# Reshaping an antibody Fv against a thylakoid-associated protein

The target is a thylakoid-associated protein from the cyanobacterial order Nostocales, possibly just one domain of it. The site is mostly helical and centres on the start of the chain. Every structure here is computed, and every effect on binding is a prediction rather than a measurement.

Target sequence: MTEQELLEAMKLTIIARDWQGYLSFRRQLIALDPKFQSKMRAFYEELSDADLIAYADYFGFDQKLPNHIKEYLKIKEKAKQEERERLAQERTSAWETTIQSSKPILRKPSKD

Starting Fv: VH: QVQLVQSGAELKKPGASVKLSCKASGYTLTIFYYSWVKQATGQGLEWIGEIILGDGKAYYNEKFKGRATLTADKSTSTAYMELRSLRSEDSAVYFCARALLGSPPLIWGTGTTVTVSS VL: DIQMTQSPSSLSASVGDRVTITCKASDHIDNYLAWYQQKPGQAPRLLISGAKFLITGVPSRFSGSGTGKDYTLTISSLQPEDFATYYCQQKYSRPRTFGGGTKVEIK

Structure prediction before any mutation:
Amino acid sequence: MTEQELLEAMKLTIIARDWQGYLSFRRQLIALDPKFQSKMRAFYEELSDADLIAYADYFGFDQKLPNHIKEYLKIKEKAKQEERERLAQERTSAWETTIQSSKPILRKPSKD
Amino acid sequence: QVQLVQSGAELKKPGASVKLSCKASGYTLTIFYYSWVKQATGQGLEWIGEIILGDGKAYYNEKFKGRATLTADKSTSTAYMELRSLRSEDSAVYFCARALLGSPPLIWGTGTTVTVSS
Amino acid sequence: DIQMTQSPSSLSASVGDRVTITCKASDHIDNYLAWYQQKPGQAPRLLISGAKFLITGVPSRFSGSGTGKDYTLTISSLQPEDFATYYCQQKYSRPRTFGGGTKVEIK
């Protein structure tokens, strides 16, 4: 695939919320252009705010994100920290007796 | 905006064949796939199969294997589904949908109604 | 083949109600699950990809959850425009399979 085709595929995976597909195409793009990471700002500027928010919610902070998206992440992280601090003050033995039922699951690329 | 334009309604007799088309506007990627979905009146959605544009490789629901043929034309961005040996139970709306490999389809056609009656 | 069992098959609810629809896969599908909305006479509309990720333009009252075999679509505050039939679909393996659908009727 060409660089332009991979860029378009990356956009389409974000729109579809297919994060494993995004990572697969991004790896292919970096293999074609090892300097692409320095171009991420230009890539972000082509996405809608709704898609960028979804992207940022999944992948987290990146210095190259537009300023309003970075501000969104800061506000969200502050709210999470305040909730964690509140729950820690309400700490009880009940959560220590709960068997953790899940672990992070690494998803494979699509079977296509 | 990309749209999928499906061919017009079809009236067929039992035993005939029908070939439906689904044309995408806009650019084309070899890693697009087209999915075909059947919906009989008042019924749910049933996956018929899918075809990958770049290599033309098709995958079928076993229920339709042997009667359905999926093809695609990269130069016209058009996917085709041929259904042979039509029966009355093949009367349905047939949707096409396009997606990137690994992704669910965001873009759907409006469907083609096929009526099979004696 | 992976069968998708969707429940309930239909429900009636009032505007403002919380609505929950479930899909159970016959085998693990690793969050390769999509939710669709279909209104009468229309094509399906993708609402949620990857079990829980909302597509752009879908109202935030829609959410998805679940893992393994068990998945849920939730509408936190039902609106009149949410009258539709909802389908899950697994894309973990071929053949791709849909749930039987859930018809949501507004009282």

Numbering runs sequentially along each chain, not by an antibody scheme.

The heavy chain covers the target's first helix. In CDR-H1, Y27 hydrogen-bonds to target E8, L29 lies against E5, I31 against M1 and F25, and F32 against L12. CDR-H3 continues along the helix with L100 and L106, and its S103 reaches target D18. The light chain, mainly through CDR-L2, gathers around target R17, with F53 also meeting W19 and Y58. Each mutant is built on the working design, the best so far, and compared with it.

## 1. Light I55→P

With light I55→P, recognition of the target is predicted to deteriorate, and the starting design stays. The isoleucine rests against target A16 and R17; the proline mutant cannot be placed reliably. Proline shortens the side chain's reach and constrains the backbone, and either could disturb this part of CDR-L2.

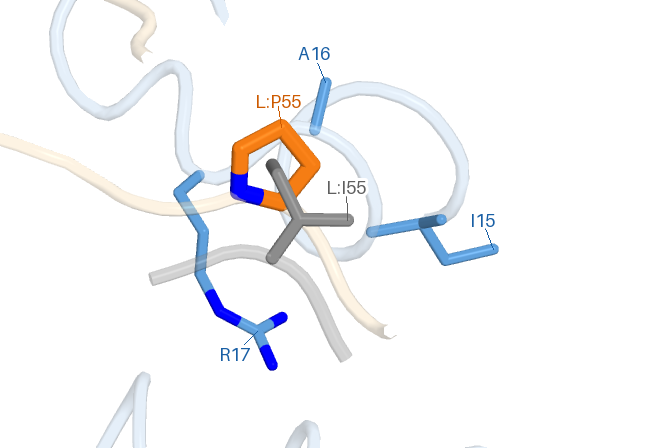
Light I55→P near target I15, A16 and R17, with the old side chain gray, the new one orange and target residues blue. These views use one predicted model apiece and draw its polar contacts as dashes; some don't hold up in repeat predictions, and the text doesn't count them.

## 2. Light T56→Y

For light T56→Y, the predicted outcome is a loss of affinity, so threonine stays. It hydrogen-bonds to target R17 and D51 while sitting against A50, whereas the mutant's position on the target is uncertain. Tyrosine also has a hydroxyl, but at the far end of a ring, probably too far out to serve the same partners.

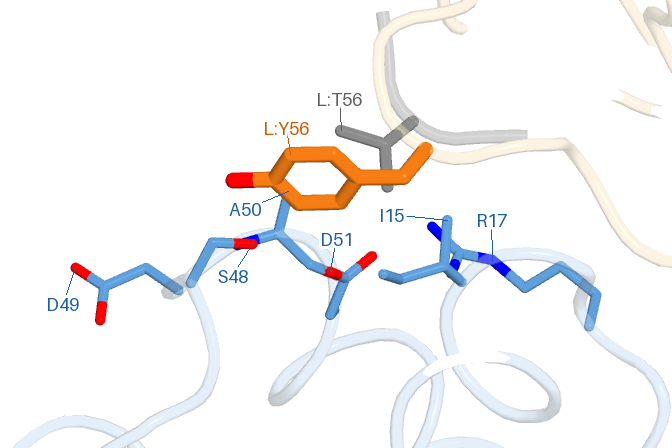
Light T56→Y, laid onto the earlier design's pose, near target R17, A50 and D51.

## 3. Light L54→I

Should light L54→I be adopted, the target is expected to be held more weakly, and we keep leucine. L54 hydrogen-bonds to target R17 through its backbone, and no dependable complex emerges with isoleucine. The same backbone atoms remain available, so perhaps branching at the β-carbon alters how the loop presents them.

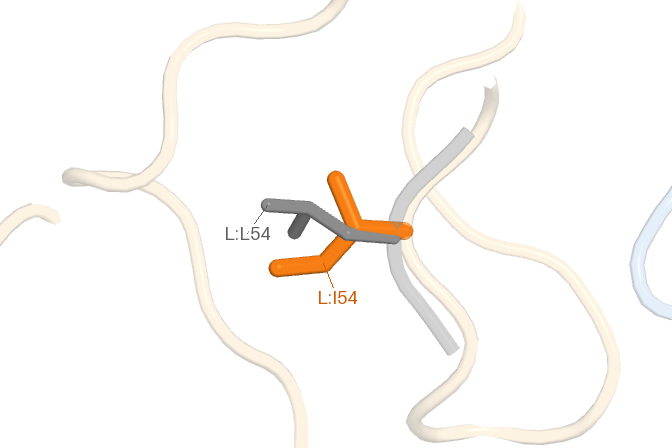
Light L54→I, laid onto the earlier design's pose, with no target residue close enough to draw.

## 4. Heavy S103→H

Heavy S103→H is predicted to be detrimental to binding and is set aside. Serine tucks against target D18 and hydrogen-bonds to it; with histidine, the binding geometry is unresolved. A short hydroxyl suits a nearby carboxylate, and an imidazole probably cannot offer its donor from the same spot.

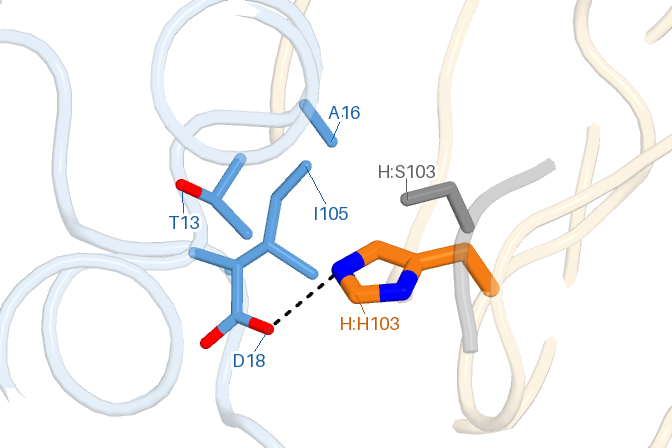
Heavy S103→H near target T13, A16 and D18.

## 5. Light R96→L

The computed call for light R96→L is a gain in binding, and this mutant becomes the working design. Neither residue makes a persistent contact with the target, so the contacts offer no explanation. This CDR-L3 position commonly faces the heavy chain, where exchanging a charge for a hydrophobic group might help seat CDR-H3.

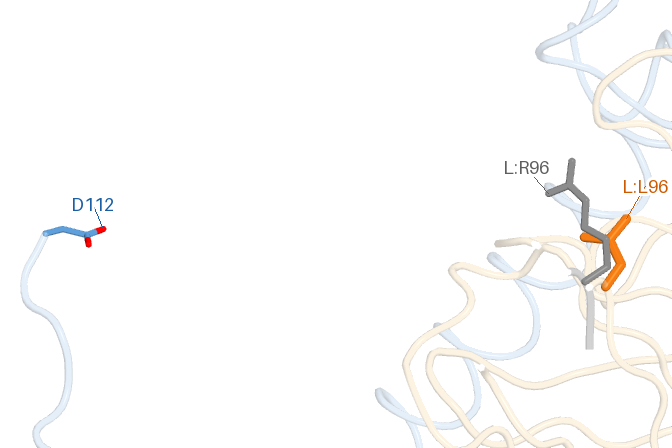
Light R96→L, with target D112 drawn.

## 6. Light I55→E

With light I55→E, predicted recognition deteriorates sharply, and the replacement is dropped. In the working design, isoleucine lies against target A16; the glutamate mutant has no trustworthy placement. Target R17 might look like a salt-bridge partner, but the position seems to need nonpolar bulk, and a carboxylate beside an alanine methyl would be costly to desolvate.

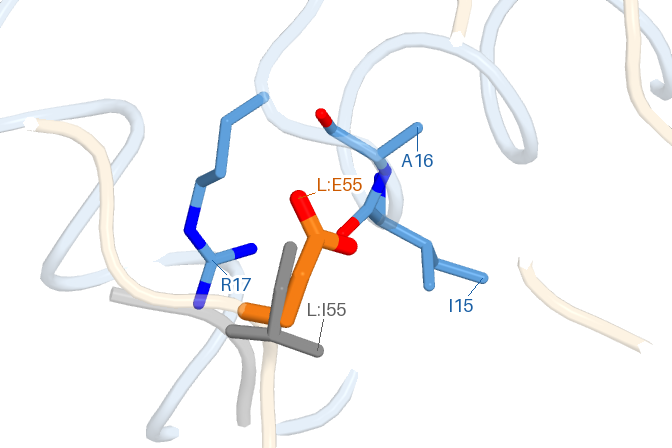
Light I55→E, laid onto the earlier design's pose, near target I15, A16 and R17.

## 7. Heavy S103→N

Heavy S103→N brings a large predicted loss of affinity, so serine remains. Its close, hydrogen-bonded contact with target D18 gives way to a complex too uncertain to interpret. Asparagine can donate hydrogen bonds, as histidine can, so the donor's size and position appear to matter more than polarity alone.

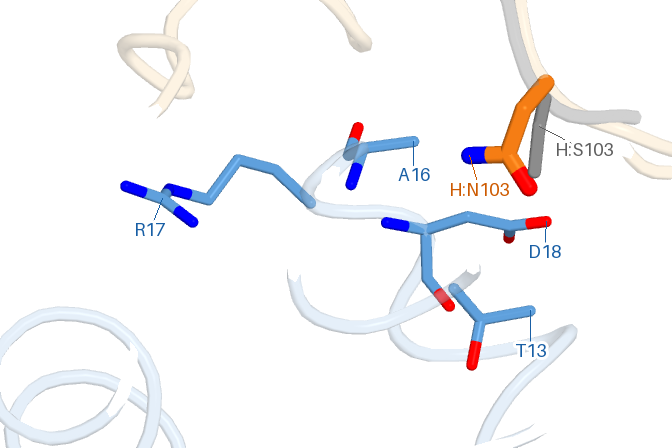
Heavy S103→N, laid onto the earlier design's pose, near target A16, R17 and D18.

## 8. Heavy I52→L

Should heavy I52→L be adopted, the target is expected to be held more tightly, so we carry it forward. This CDR-H2 position has no consistent contact with the target before or after. Moving the side chain's branch point may improve packing within the Fv, but the interface does not reveal the cause.

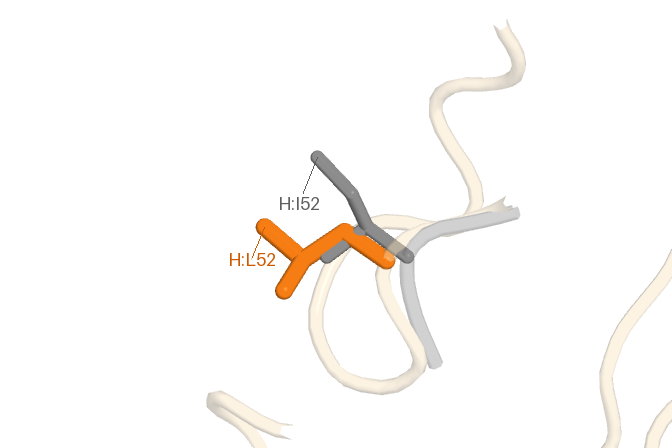
Heavy I52→L, with no target residue in drawing range.

## 9. Heavy L106→F

Heavy L106→F is modelled as detrimental to binding, and leucine is retained. Both side chains lie against target I15 and A16, so the partners alone do not explain the difference. Possibly a flat, rigid ring fits this small aliphatic patch less well than a branched chain.

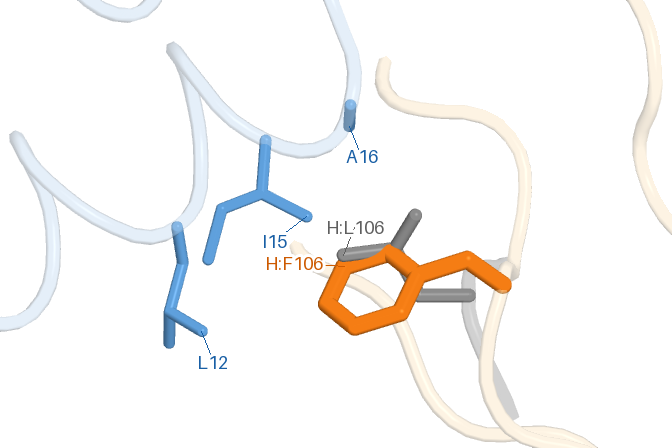
Heavy L106→F beside target L12, I15 and A16.

## 10. Heavy L101→F

The binding prediction for heavy L101→F is a gain, and it joins the working design. Leucine and phenylalanine both merely graze target D18. The new contact appears elsewhere, as light framework residue S49 settles against target R17. The ring may therefore act indirectly, adjusting how CDR-H3 and the light chain sit on the target.

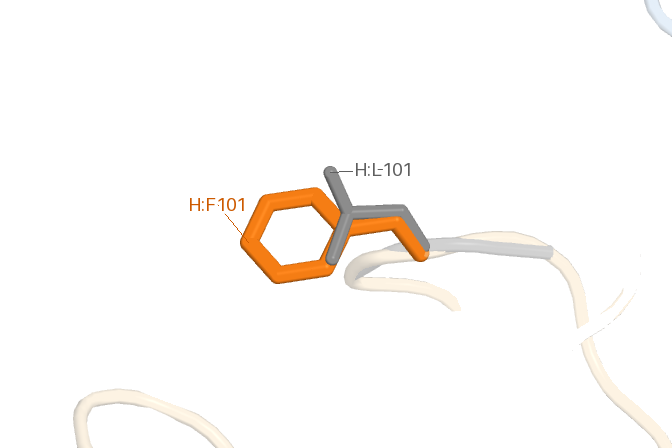
Heavy L101→F, with no target residue near enough to show.

## 11. Heavy F101→H

With heavy F101→H, predicted recognition continues essentially unaltered, so phenylalanine stays. Histidine likewise only brushes target D18, and its polarity earns no evident benefit from that carboxylate. Taken with the leucine result, this suggests that a flat ring matters more here than hydrophobicity.

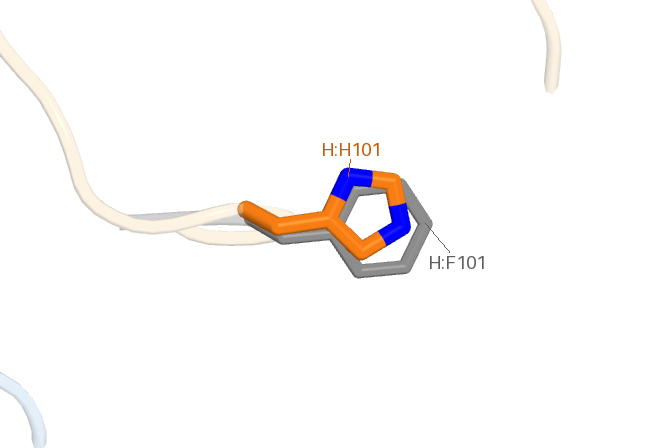
Heavy F101→H, with no target residue close enough to draw.

## 12. Heavy T30→S

For heavy T30→S, the predicted outcome is no appreciable change in affinity, and we keep threonine. Although its CDR-H1 neighbours meet the target, neither residue at this position does so steadily. The methyl group that serine lacks appears dispensable.

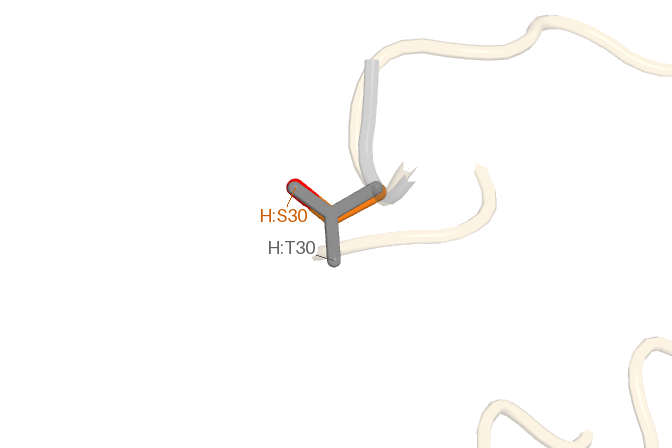
Heavy T30→S, with no target residue in drawing range.

## 13. Heavy Y27→R

Should heavy Y27→R be adopted, the target is expected to be held about equally tightly, so the working design stands. Tyrosine hydrogen-bonds to target E8 and lies against E8 and L12. Arginine still rests on E8, but leaves L12 and hydrogen-bonds to the backbone of Q4 instead. The exchange seems to balance out, with no evident reward for putting a positive charge beside E8.

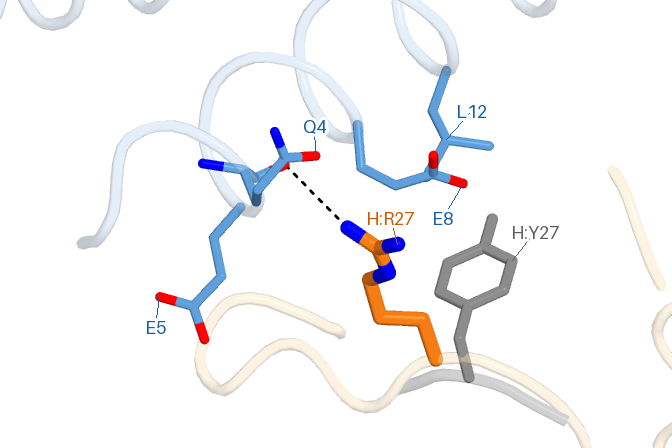
Heavy Y27→R near target Q4, E5, E8 and L12.

## 14. Heavy S103→G

Heavy S103→G is predicted to be strongly detrimental to binding and is discarded. Glycine lacks the side chain that bonds to and leans on target D18, and the mutant finds no convincing orientation. Crowding alone therefore cannot explain this position: histidine, asparagine and glycine all lack serine's precisely placed hydroxyl. Glycine may also loosen the loop.

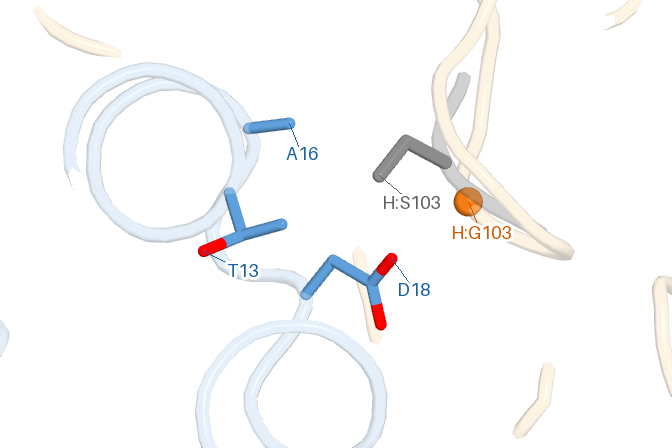
Heavy S103→G near target T13, A16 and D18.

## 15. Heavy L100→H

The computed call for heavy L100→H is a large loss of binding, so leucine stays. It covers target A9 and L12, while the histidine mutant yields no reliable complex. Those nonpolar side chains offer an imidazole no hydrogen-bond partner, which probably makes it expensive to bury there.

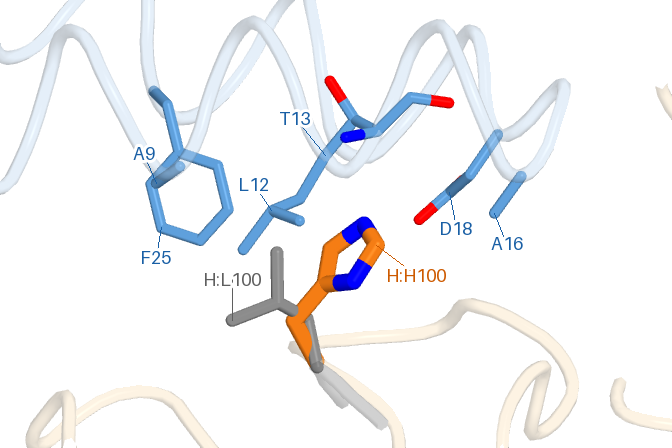
Heavy L100→H near target A9, L12, T13 and F25.

## 16. Heavy P105→Y

With heavy P105→Y, recognition is predicted to improve, and the mutant becomes the working design. Neither proline nor tyrosine keeps a contact with the target, but other residues gain them. Heavy P104 now meets target A16, light S49 hydrogen-bonds to the backbone of R17, and light I55 regains its contact with R17. Releasing proline's constraint, or adding a ring within the Fv, may let both chains close around the end of the helix.

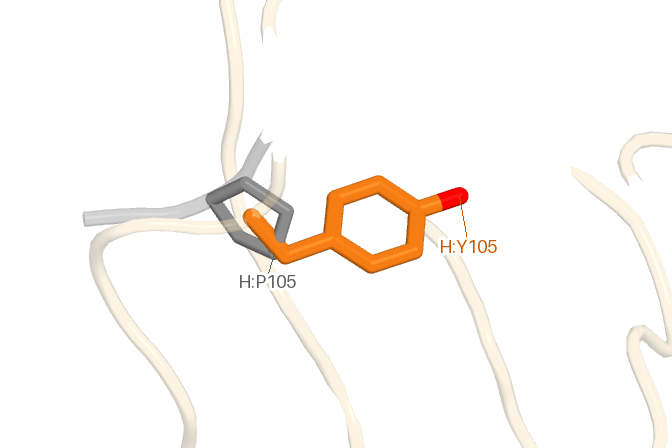
Heavy P105→Y, with no target residue near enough to show.

## 17. Light I55→T

For light I55→T, the predicted outcome is a large loss of affinity, and isoleucine stays. Where isoleucine lies against target A16 and R17, threonine only skims R17, and neighbouring light T56 loses its contact with A50. Threonine preserves the β-branch but is shorter and polar. Like proline and glutamate, it seems to lack the nonpolar reach this position needs.

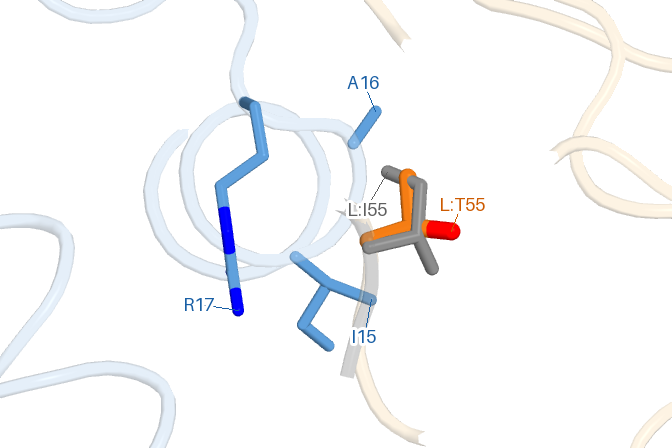
Light I55→T near target I15, A16 and R17.

## The resulting design

The best design overall carries light R96→L + heavy I52→L + heavy L101→F + heavy P105→Y. Its predicted binding is far better than that of the starting Fv, although the modelled interface is only moderately certain.

Final Fv: VH: QVQLVQSGAELKKPGASVKLSCKASGYTLTIFYYSWVKQATGQGLEWIGEILLGDGKAYYNEKFKGRATLTADKSTSTAYMELRSLRSEDSAVYFCARALFGSPYLIWGTGTTVTVSS VL: DIQMTQSPSSLSASVGDRVTITCKASDHIDNYLAWYQQKPGQAPRLLISGAKFLITGVPSRFSGSGTGKDYTLTISSLQPEDFATYYCQQKYSRPLTFGGGTKVEIK

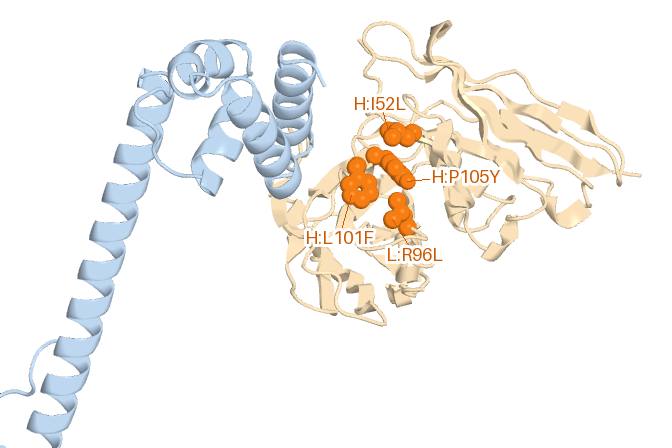
The whole final complex, with the target pale blue, the binder pale orange and side chains that differ from the start as orange spheres.

## What this target wants from a binder

The predictions favor nonpolar cover along the target's first helix. Leucine suits heavy 100, over target A9 and L12, and heavy 106, against I15; histidine at the former and phenylalanine at the latter are best avoided. Heavy L29, I31 and F32 extend that cover, though they go untested, and heavy 27 accepts tyrosine or arginine beside target E8.

Around target A16, R17 and D18, the predicted preferences are exacting. Heavy 103 favors serine for its hydrogen bond to D18. Light 54 favors leucine, light 55 a full-sized nonpolar isoleucine, and light 56 a compact threonine that reaches both R17 and D51. Light S49 and F53, also untested, complete this patch. Avoid disturbing it, even with replacements that look conservative.

The predicted gains come from positions that touch the target little or not at all: leucines at light 96 and heavy 52, a ring at heavy 101, and tyrosine at heavy 105. The predictions thus favor keeping the contact side chains and adjusting the residues that may hold them in place.